The target is an Hpt domain-containing protein from Pseudovibrio: MTVQKMDWSHLDRVTFGDASLQKQVLTMFCDQARDFIEQLRVVNASDEAVTILHTLKGSSRGIGANDLADFVEEEEMRCLAGEMIRLDDLFAEIRVVCEIIEGKAAS

The starting binder is a 124-residue nanobody: QVQLVESGGGLVQTGDSLRLSCAASGRTLSTFNAGWFRQAPGKERELVAAISSDGDIIYYADFAKGRFTISRDNAKNMLYLRMSSLKPEDTAVYYCAAADDFLPILHPEDADYWGQGTQVTVSS

A model of the two together, with the target as the first chain:
Amino acid sequence: MTVQKMDWSHLDRVTFGDASLQKQVLTMFCDQARDFIEQLRVVNASDEAVTILHTLKGSSRGIGANDLADFVEEEEMRCLAGEMIRLDDLFAEIRVVCEIIEGKAAS
Amino acid sequence: QVQLVESGGGLVQTGDSLRLSCAASGRTLSTFNAGWFRQAPGKERELVAAISSDGDIIYYADFAKGRFTISRDNAKNMLYLRMSSLKPEDTAVYYCAAADDFLPILHPEDADYWGQGTQVTVSS
Repeated sequence: MTVQKMDWSHLDRVTFGDASLQKQVLTMFCDQARDFIEQLRVVNASDEAVTILHTLKGSSRGIGANDLADFVEEEEMRCLAGEMIRLDDLFAEIRVVCEIIEGKAAS
Repeated sequence: QVQLVESGGGLVQTGDSLRLSCAASGRTLSTFNAGWFRQAPGKERELVAAISSDGDIIYYADFAKGRFTISRDNAKNMLYLRMSSLKPEDTAVYYCAAADDFLPILHPEDADYWGQGTQVTVSS
């Protein structure tokens, strides 16, 4: 089964079909997602973690990474309910998307 | 609470230059992605230029490329749009926009905060 981790048509549409802009937006997303991973290691189950997850959710949907956004939303809800974020699973989902993104950017 | 106030608009002639300013208050502008939009009479609000919170991403609409420059001054909490070689079709209300999201503001719905706008009128 192949589940698209990226809705590329959405991304193309919101970046005006501009390949240079698309590359910049995707690079910005991956750089900041890695920074968020580092922050979440320190602030898990906190108001700061909820803010980070909320931002990551919106940005993931904005680039067309809808499966990632759904996963982040679940973690946001868990964190709001006082539960620990499943950091290993979240980090794995982020890495999958960013590897896809970086594989495409290298072409 | 964030407030954005544009200034620097006015009446100019074709070929003139003009610098628009956007003063932010309530929070530091460096925490926002920002941009300039414009709206001519009877038209929809359209992107002019976008800049990321850290200043690394700059995007210009086709009509702005080579003529307009977006910049930010974090020390003064200001966003700027320097416009040169102005044409009558640049006549519009120009709006400063900002958003909490870390992606660039490319569409009006991407913005969380708007200024009241400043009128730019370019005569023939």

The site is mostly helical. It offers nonpolar side chains, including target V14, L21, V25, M28, F29 and F36, alongside polar ones such as target Q32, H54, T55 and S59, while a loop contributes target F16. The starting nanobody meets it mainly through CDR3, with help from CDR2 and the framework.

All structures and outcomes here are computed rather than measured, so read every change in binding as a prediction. Mutations are always in the binder, and numbering is sequential along each chain rather than following an antibody scheme.

Should the variant with I57W, L106Y and H107W be considered a downgrade from the starting design?

Prediction: Yes, a large downgrade. Originally, binder I57 rests against target Q24 and M28, binder L106 meets target F16 and L21, and binder H107 hydrogen-bonds to the backbone of target V14. With three larger side chains, the nanobody cannot be placed reliably. Crowding is plausible, though no single mutation can be blamed.

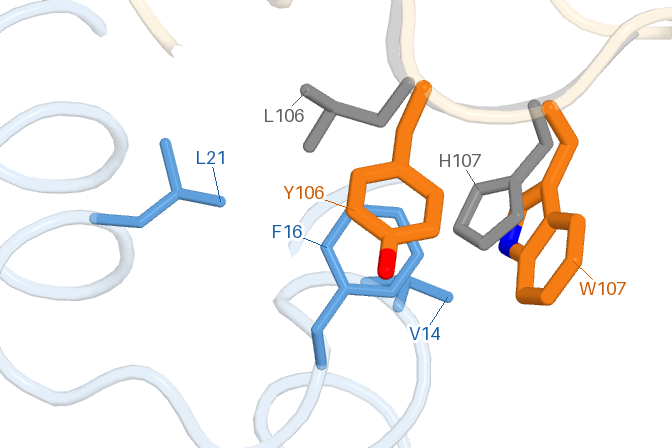
L106Y and H107W near target V14, F16 and L21, with the variant laid onto the earlier pose (old side chains gray, new ones orange, target residues blue). Dashes in these pictures mark polar contacts in a single prediction; a bond that most other predictions lack is treated as absent in the text.

After the T31Y, D100A and D101S mutations, does binding to the target go down?

Prediction: No, modeled binding goes up sharply instead. In CDR1, T31 has no steady partner, whereas Y31 lies against target F36, T51, I52 and T55, hydrogen-bonding to target E48 and, through its backbone, to target T55. In CDR3, A100 gains contact with target H54, and S101 keeps the hydrogen bond to target S59.

The pose shifts, bringing binder S52 against target M28 and rearranging several CDR3 contacts. The new CDR1 patch probably helps, as may shedding two charges that are costly to bury. All three mutations are carried forward.

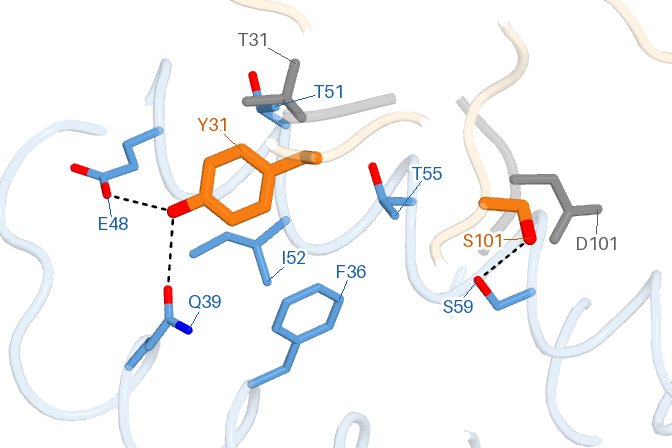
T31Y and D101S with target F36, Q39, E48, T51, I52, T55 and S59, the old binder laid onto the new pose.

With I58T and D112E, does the binder become less sticky toward the target?

Prediction: No, it is expected to become stickier. Binder position 58 has no steady contact before or after. In CDR3, E112 forms a hydrogen bond to target H54 that D112 lacks, suggesting that the extra methylene gives the carboxylate the reach it needs. Both mutations are kept.

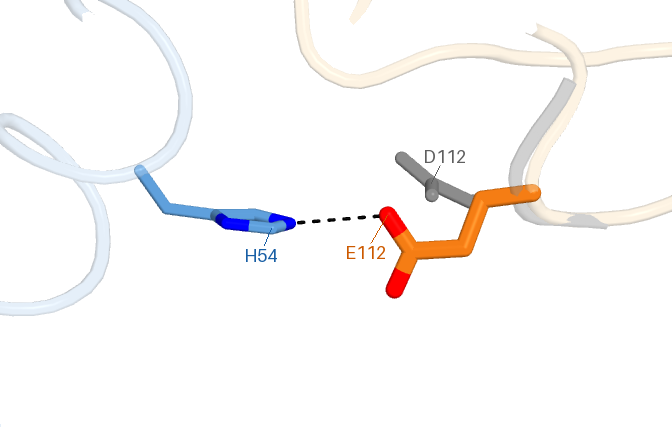
D112E beside target H54.

Does the variant with S52A, A100L and F102Y bind more tightly than the best design so far?

Prediction: No, far less tightly in the model, with no dependable bound arrangement. Beforehand, binder S52 touches target M28, binder A100 touches target H54, and binder F102 nestles among residues including target M28, F29 and F36. A bulky leucine or a buried tyrosine hydroxyl may fit poorly, and the variant is dropped.

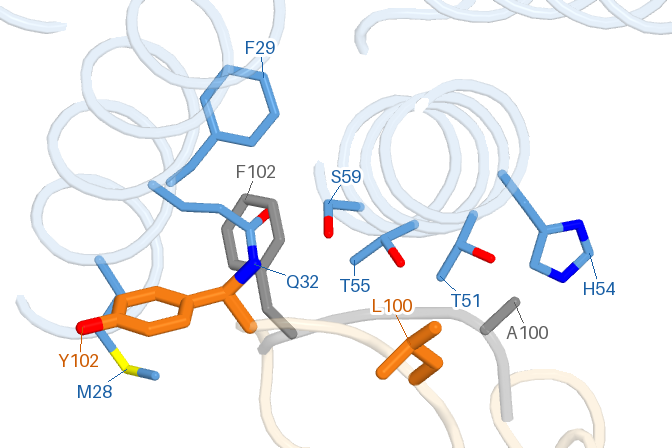
F102Y and A100L with target M28, F29, Q32, T51, H54, T55 and S59.

True or false: Y31L, D56S and H107P together would boost the binder's affinity.

Prediction: True, predicted affinity goes up. Binder L31 keeps tyrosine's packing partners and backbone hydrogen bond but gives up its bonds to target Q39 and E48, which therefore seem dispensable. Binder S56 newly grazes target M28. Binder P107 holds on to target V14 but leaves target F16, which framework L47 now contacts. These contacts do not clearly explain the gain, but all three mutations are carried forward.

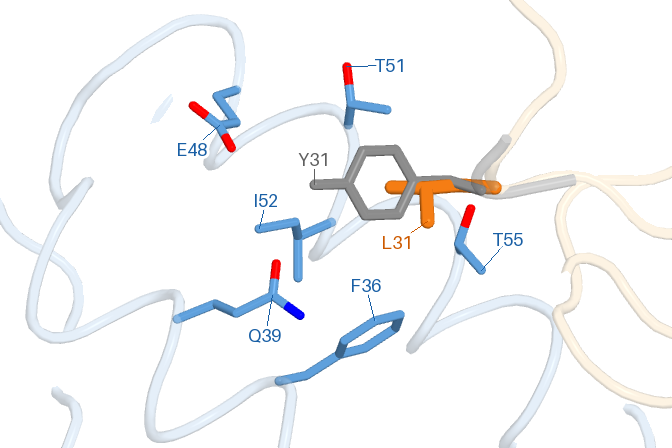
Y31L with target F36, Q39, E48, T51, I52 and T55.

How do Y59W, F102W and I105L change binding?

Prediction: They severely erode modeled binding, leaving no trustworthy pose. In the best design so far, binder Y59 covers target F16 and L21, binder F102 fills the pocket by target F29, and binder I105 meets target V14, V25 and G62. The replacements are all hydrophobic, so size or shape is the likelier problem. None is kept.

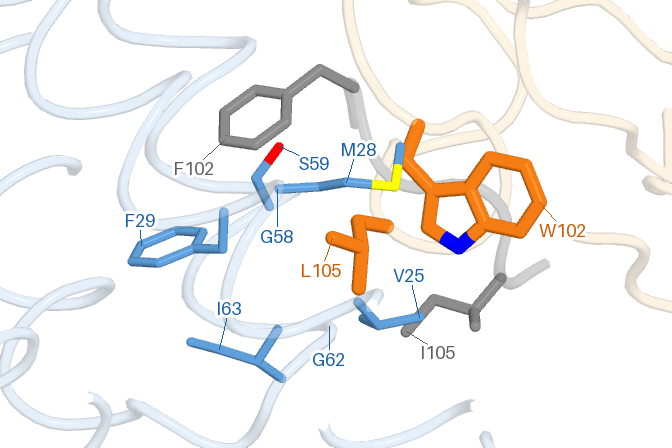
F102W and I105L with target V25, M28, F29, G58, S59, G62 and I63.

Is the variant with L31D, A100P and E112D a downgrade from the best design so far?

Prediction: Yes, a large one, and it is discarded. Binder position 31 loses its whole patch around target F36 and I52, and binder positions 100 and 112 both lose target H54. Aspartate probably suits that nonpolar patch badly, while proline may distort CDR3.

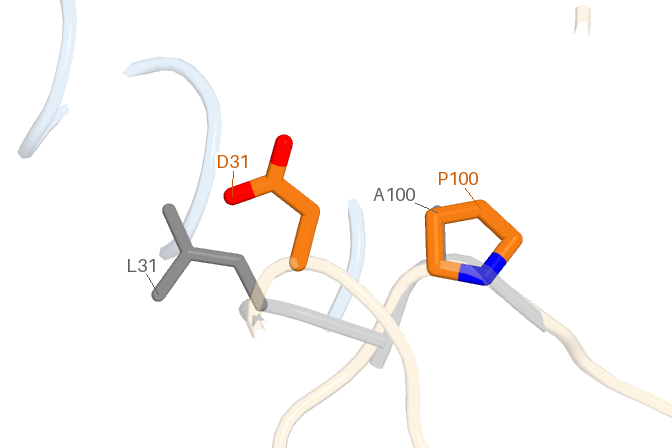
L31D and A100P, the old binder laid onto the new pose, with no target residue close enough to draw.

After A99K, I105V and P107H, does binding go down?

Prediction: Yes, computed binding falls steeply. Binder K99 only brushes target G58, and binder H107 regains target F16 and the backbone bond to target V14. However, the shorter V105 loses target V14, V25 and G62, and binder L103 loses target M28. The lost packing seems to outweigh what histidine restores, and the variant is set aside.

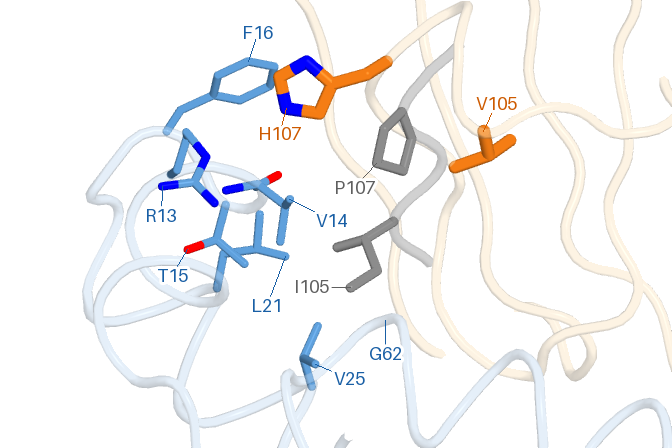
I105V and P107H with target R13, V14, T15, F16, L21, V25 and G62.

With F32L, S101G and P104Y, does the binder become less sticky?

Prediction: Yes, it is expected to be much less sticky, and its placement becomes uncertain. Before mutation, binder F32 skims target H54, binder S101 hydrogen-bonds to target S59, and binder P104 sits against target V25. Adding glycine while removing proline may loosen CDR3. These mutations are not kept.

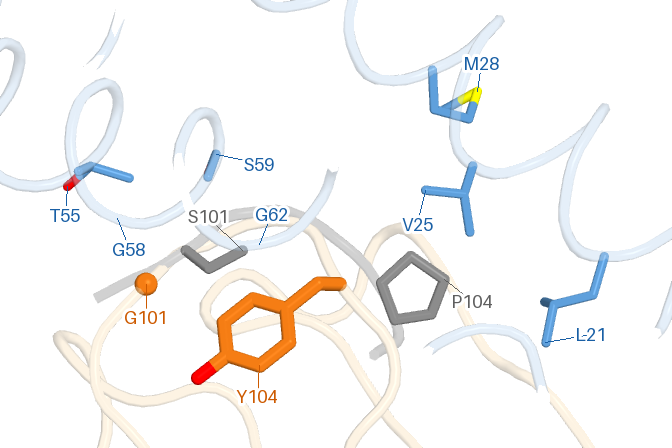
S101G and P104Y with target L21, V25, M28, T55, G58, S59 and G62.

Does the variant with R27T, L31H and L103Y bind more tightly than the best design so far?

Prediction: No, it is predicted to bind far less tightly, and no convincing pose emerges. Binder R27 has only a glancing contact with target T51 to lose, but L31 anchors CDR1 and binder L103 fits against target V25, M28, F29 and S59. More polar rings may suit neither leucine's place, and the variant is dropped.

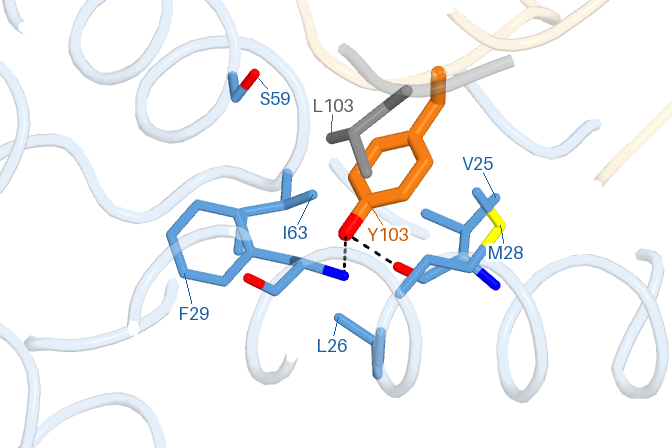
L103Y with target V25, L26, M28, F29, S59 and I63.

True or false: L31Y, N33S and A100G would boost affinity.

Prediction: False; predicted affinity goes down. Binder Y31 recovers its bonds to target Q39 and E48, and binder position 33 remains without a steady partner. Binder G100 only grazes target H54 and nearby residues. CDR3 also loses some packing against target V25 and F29, which new contacts with target T15, F16 and D18 apparently fail to offset. The best design so far stands.

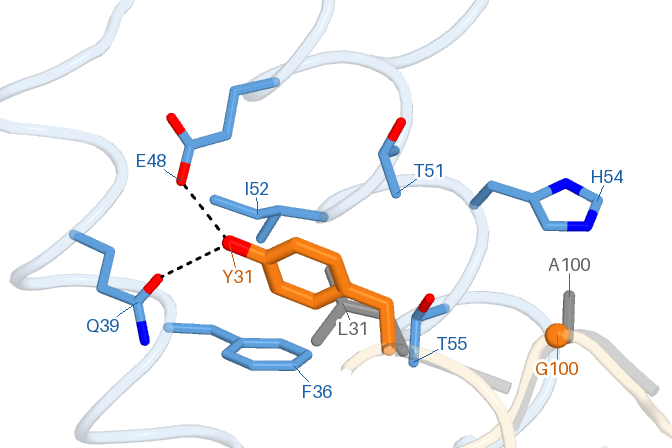
L31Y and A100G with target F36, Q39, E48, T51, I52, H54 and T55.

Briefly, how do R27W, S56Q and P107T change binding?

Prediction: They erode modeled binding and are not kept. Binder positions 27 and 56 lose their faint contacts with target T51 and M28, respectively, and binder T107 scarcely reaches target V14. Binder L31 also loses packing against target I52 and T55, so part of the cost may be indirect.

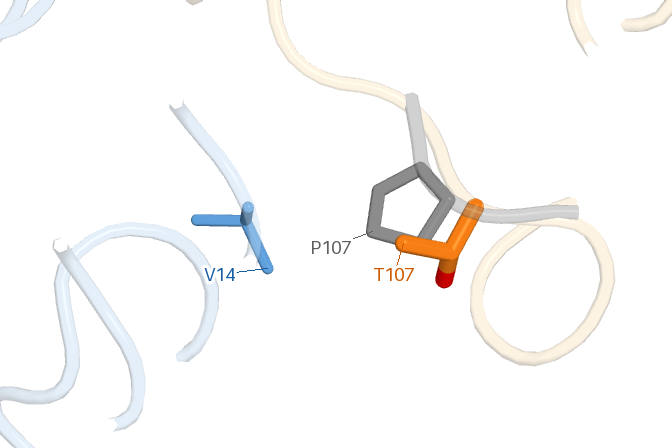
P107T beside target V14.

Should the variant with L31Q, S56F and F102N count as a downgrade?

Prediction: Yes, a large downgrade. Binder Q31 retains packing only with target T51, and binder F56 finds no steady partner. Binder N102 hydrogen-bonds to target Q32 but abandons target M28, F29, F36 and T55. A new salt bridge from binder E109 to target R13 apparently cannot replace that nonpolar contact, and the variant is discarded.

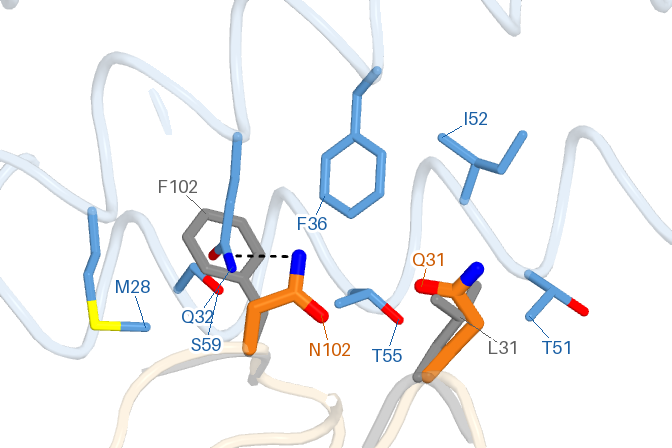
F102N and L31Q with target M28, Q32, F36, T51, I52, T55 and S59.

After R27L, S52F and P107I, does binding go down?

Prediction: Yes, computed binding drops greatly, and the nanobody has no reliable position. The small binder S52 already touches target M28, so phenylalanine may not fit there. Replacing binder P107 beside target V14, or binder R27 near target T51, could also contribute. None is carried forward.

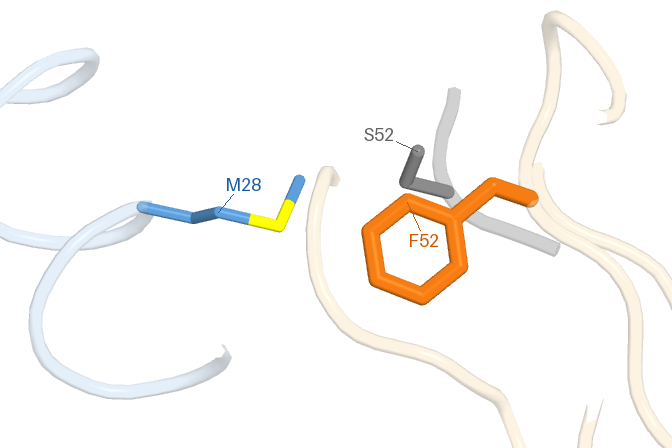
S52F beside target M28.

With D54S and F102Y, does the binder become less sticky?

Prediction: Yes, much less sticky in the model. Binder position 54 loses just a marginal contact with target M28. Binder Y102 keeps target T55 and S59 as neighbors but loses target M28, F29, Q32 and F36, along with its backbone hydrogen bond. The added hydroxyl is the likelier cause, although it is not tested alone. Neither mutation is kept.

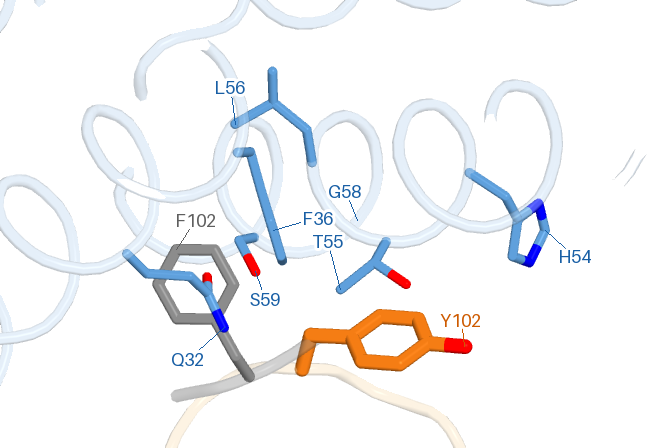
F102Y with target Q32, F36, H54, T55, L56, G58 and S59.

Does the variant with R27H, A100S and F102Q bind more tightly than the best design so far?

Prediction: No, predicted binding is far weaker. Binder S100 and Q102 gain hydrogen bonds to target H54 and Q32, respectively, but Q102 no longer meets target M28 or F29. Binder H27 has no steady contact, and binder L31 loses target I52. Polar bonds again seem a poor trade for the phenyl ring, and the variant is dropped.

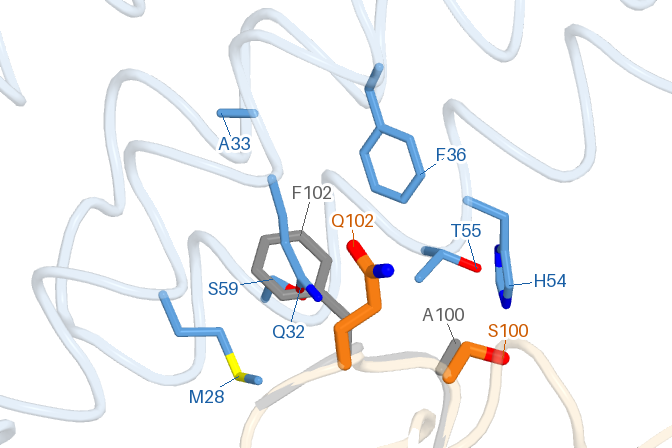
F102Q and A100S with target M28, Q32, A33, F36, H54, T55 and S59.

The best design overall carries T31L, D56S, I58T, D100A, D101S, H107P and D112E. It has a confidently modeled interface and is predicted to bind far better than the start.

Its sequence is: QVQLVESGGGLVQTGDSLRLSCAASGRTLSLFNAGWFRQAPGKERELVAAISSDGSITYYADFAKGRFTISRDNAKNMLYLRMSSLKPEDTAVYYCAAAASFLPILPPEDAEYWGQGTQVTVSS

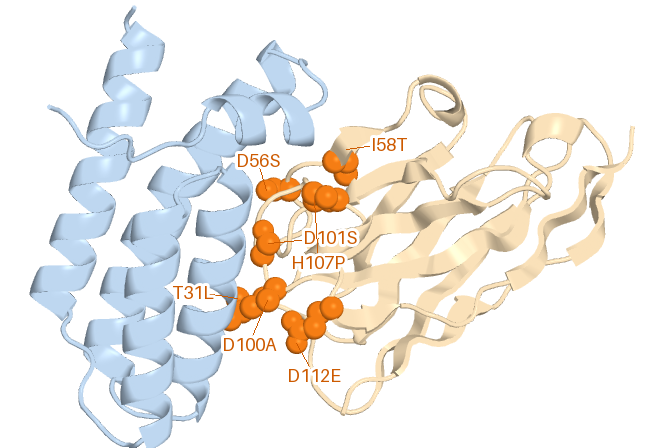
The final complex, with the target pale blue, the binder pale orange and side chains that differ from the start as orange spheres.

The predictions favor a binder with closely fitting hydrophobic anchors, though grouped mutations make each preference an inference. Binder F102 occupies the pocket lined by target M28, F29 and F36, and every variant replacing it fares far worse. Binder position 31 covers target F36, T51, I52 and T55, where both leucine and tyrosine fit, with leucine in the better combinations. Binder L103, P104, I105 and P107 extend the nonpolar surface over target V25 and V14, while binder L47 and Y59 cover target F16 and binder I57 meets target M28.

Around these anchors, the predictions favor small binder residues: S52 by target M28, A100 by target H54 and S101 hydrogen-bonded to target S59. They also favor a glutamate at binder position 112, long enough to reach target H54. They disfavor added bulk at snug positions, shortening binder I105, and trading the nonpolar packing of binder L31 or F102 for charge or extra hydrogen bonds.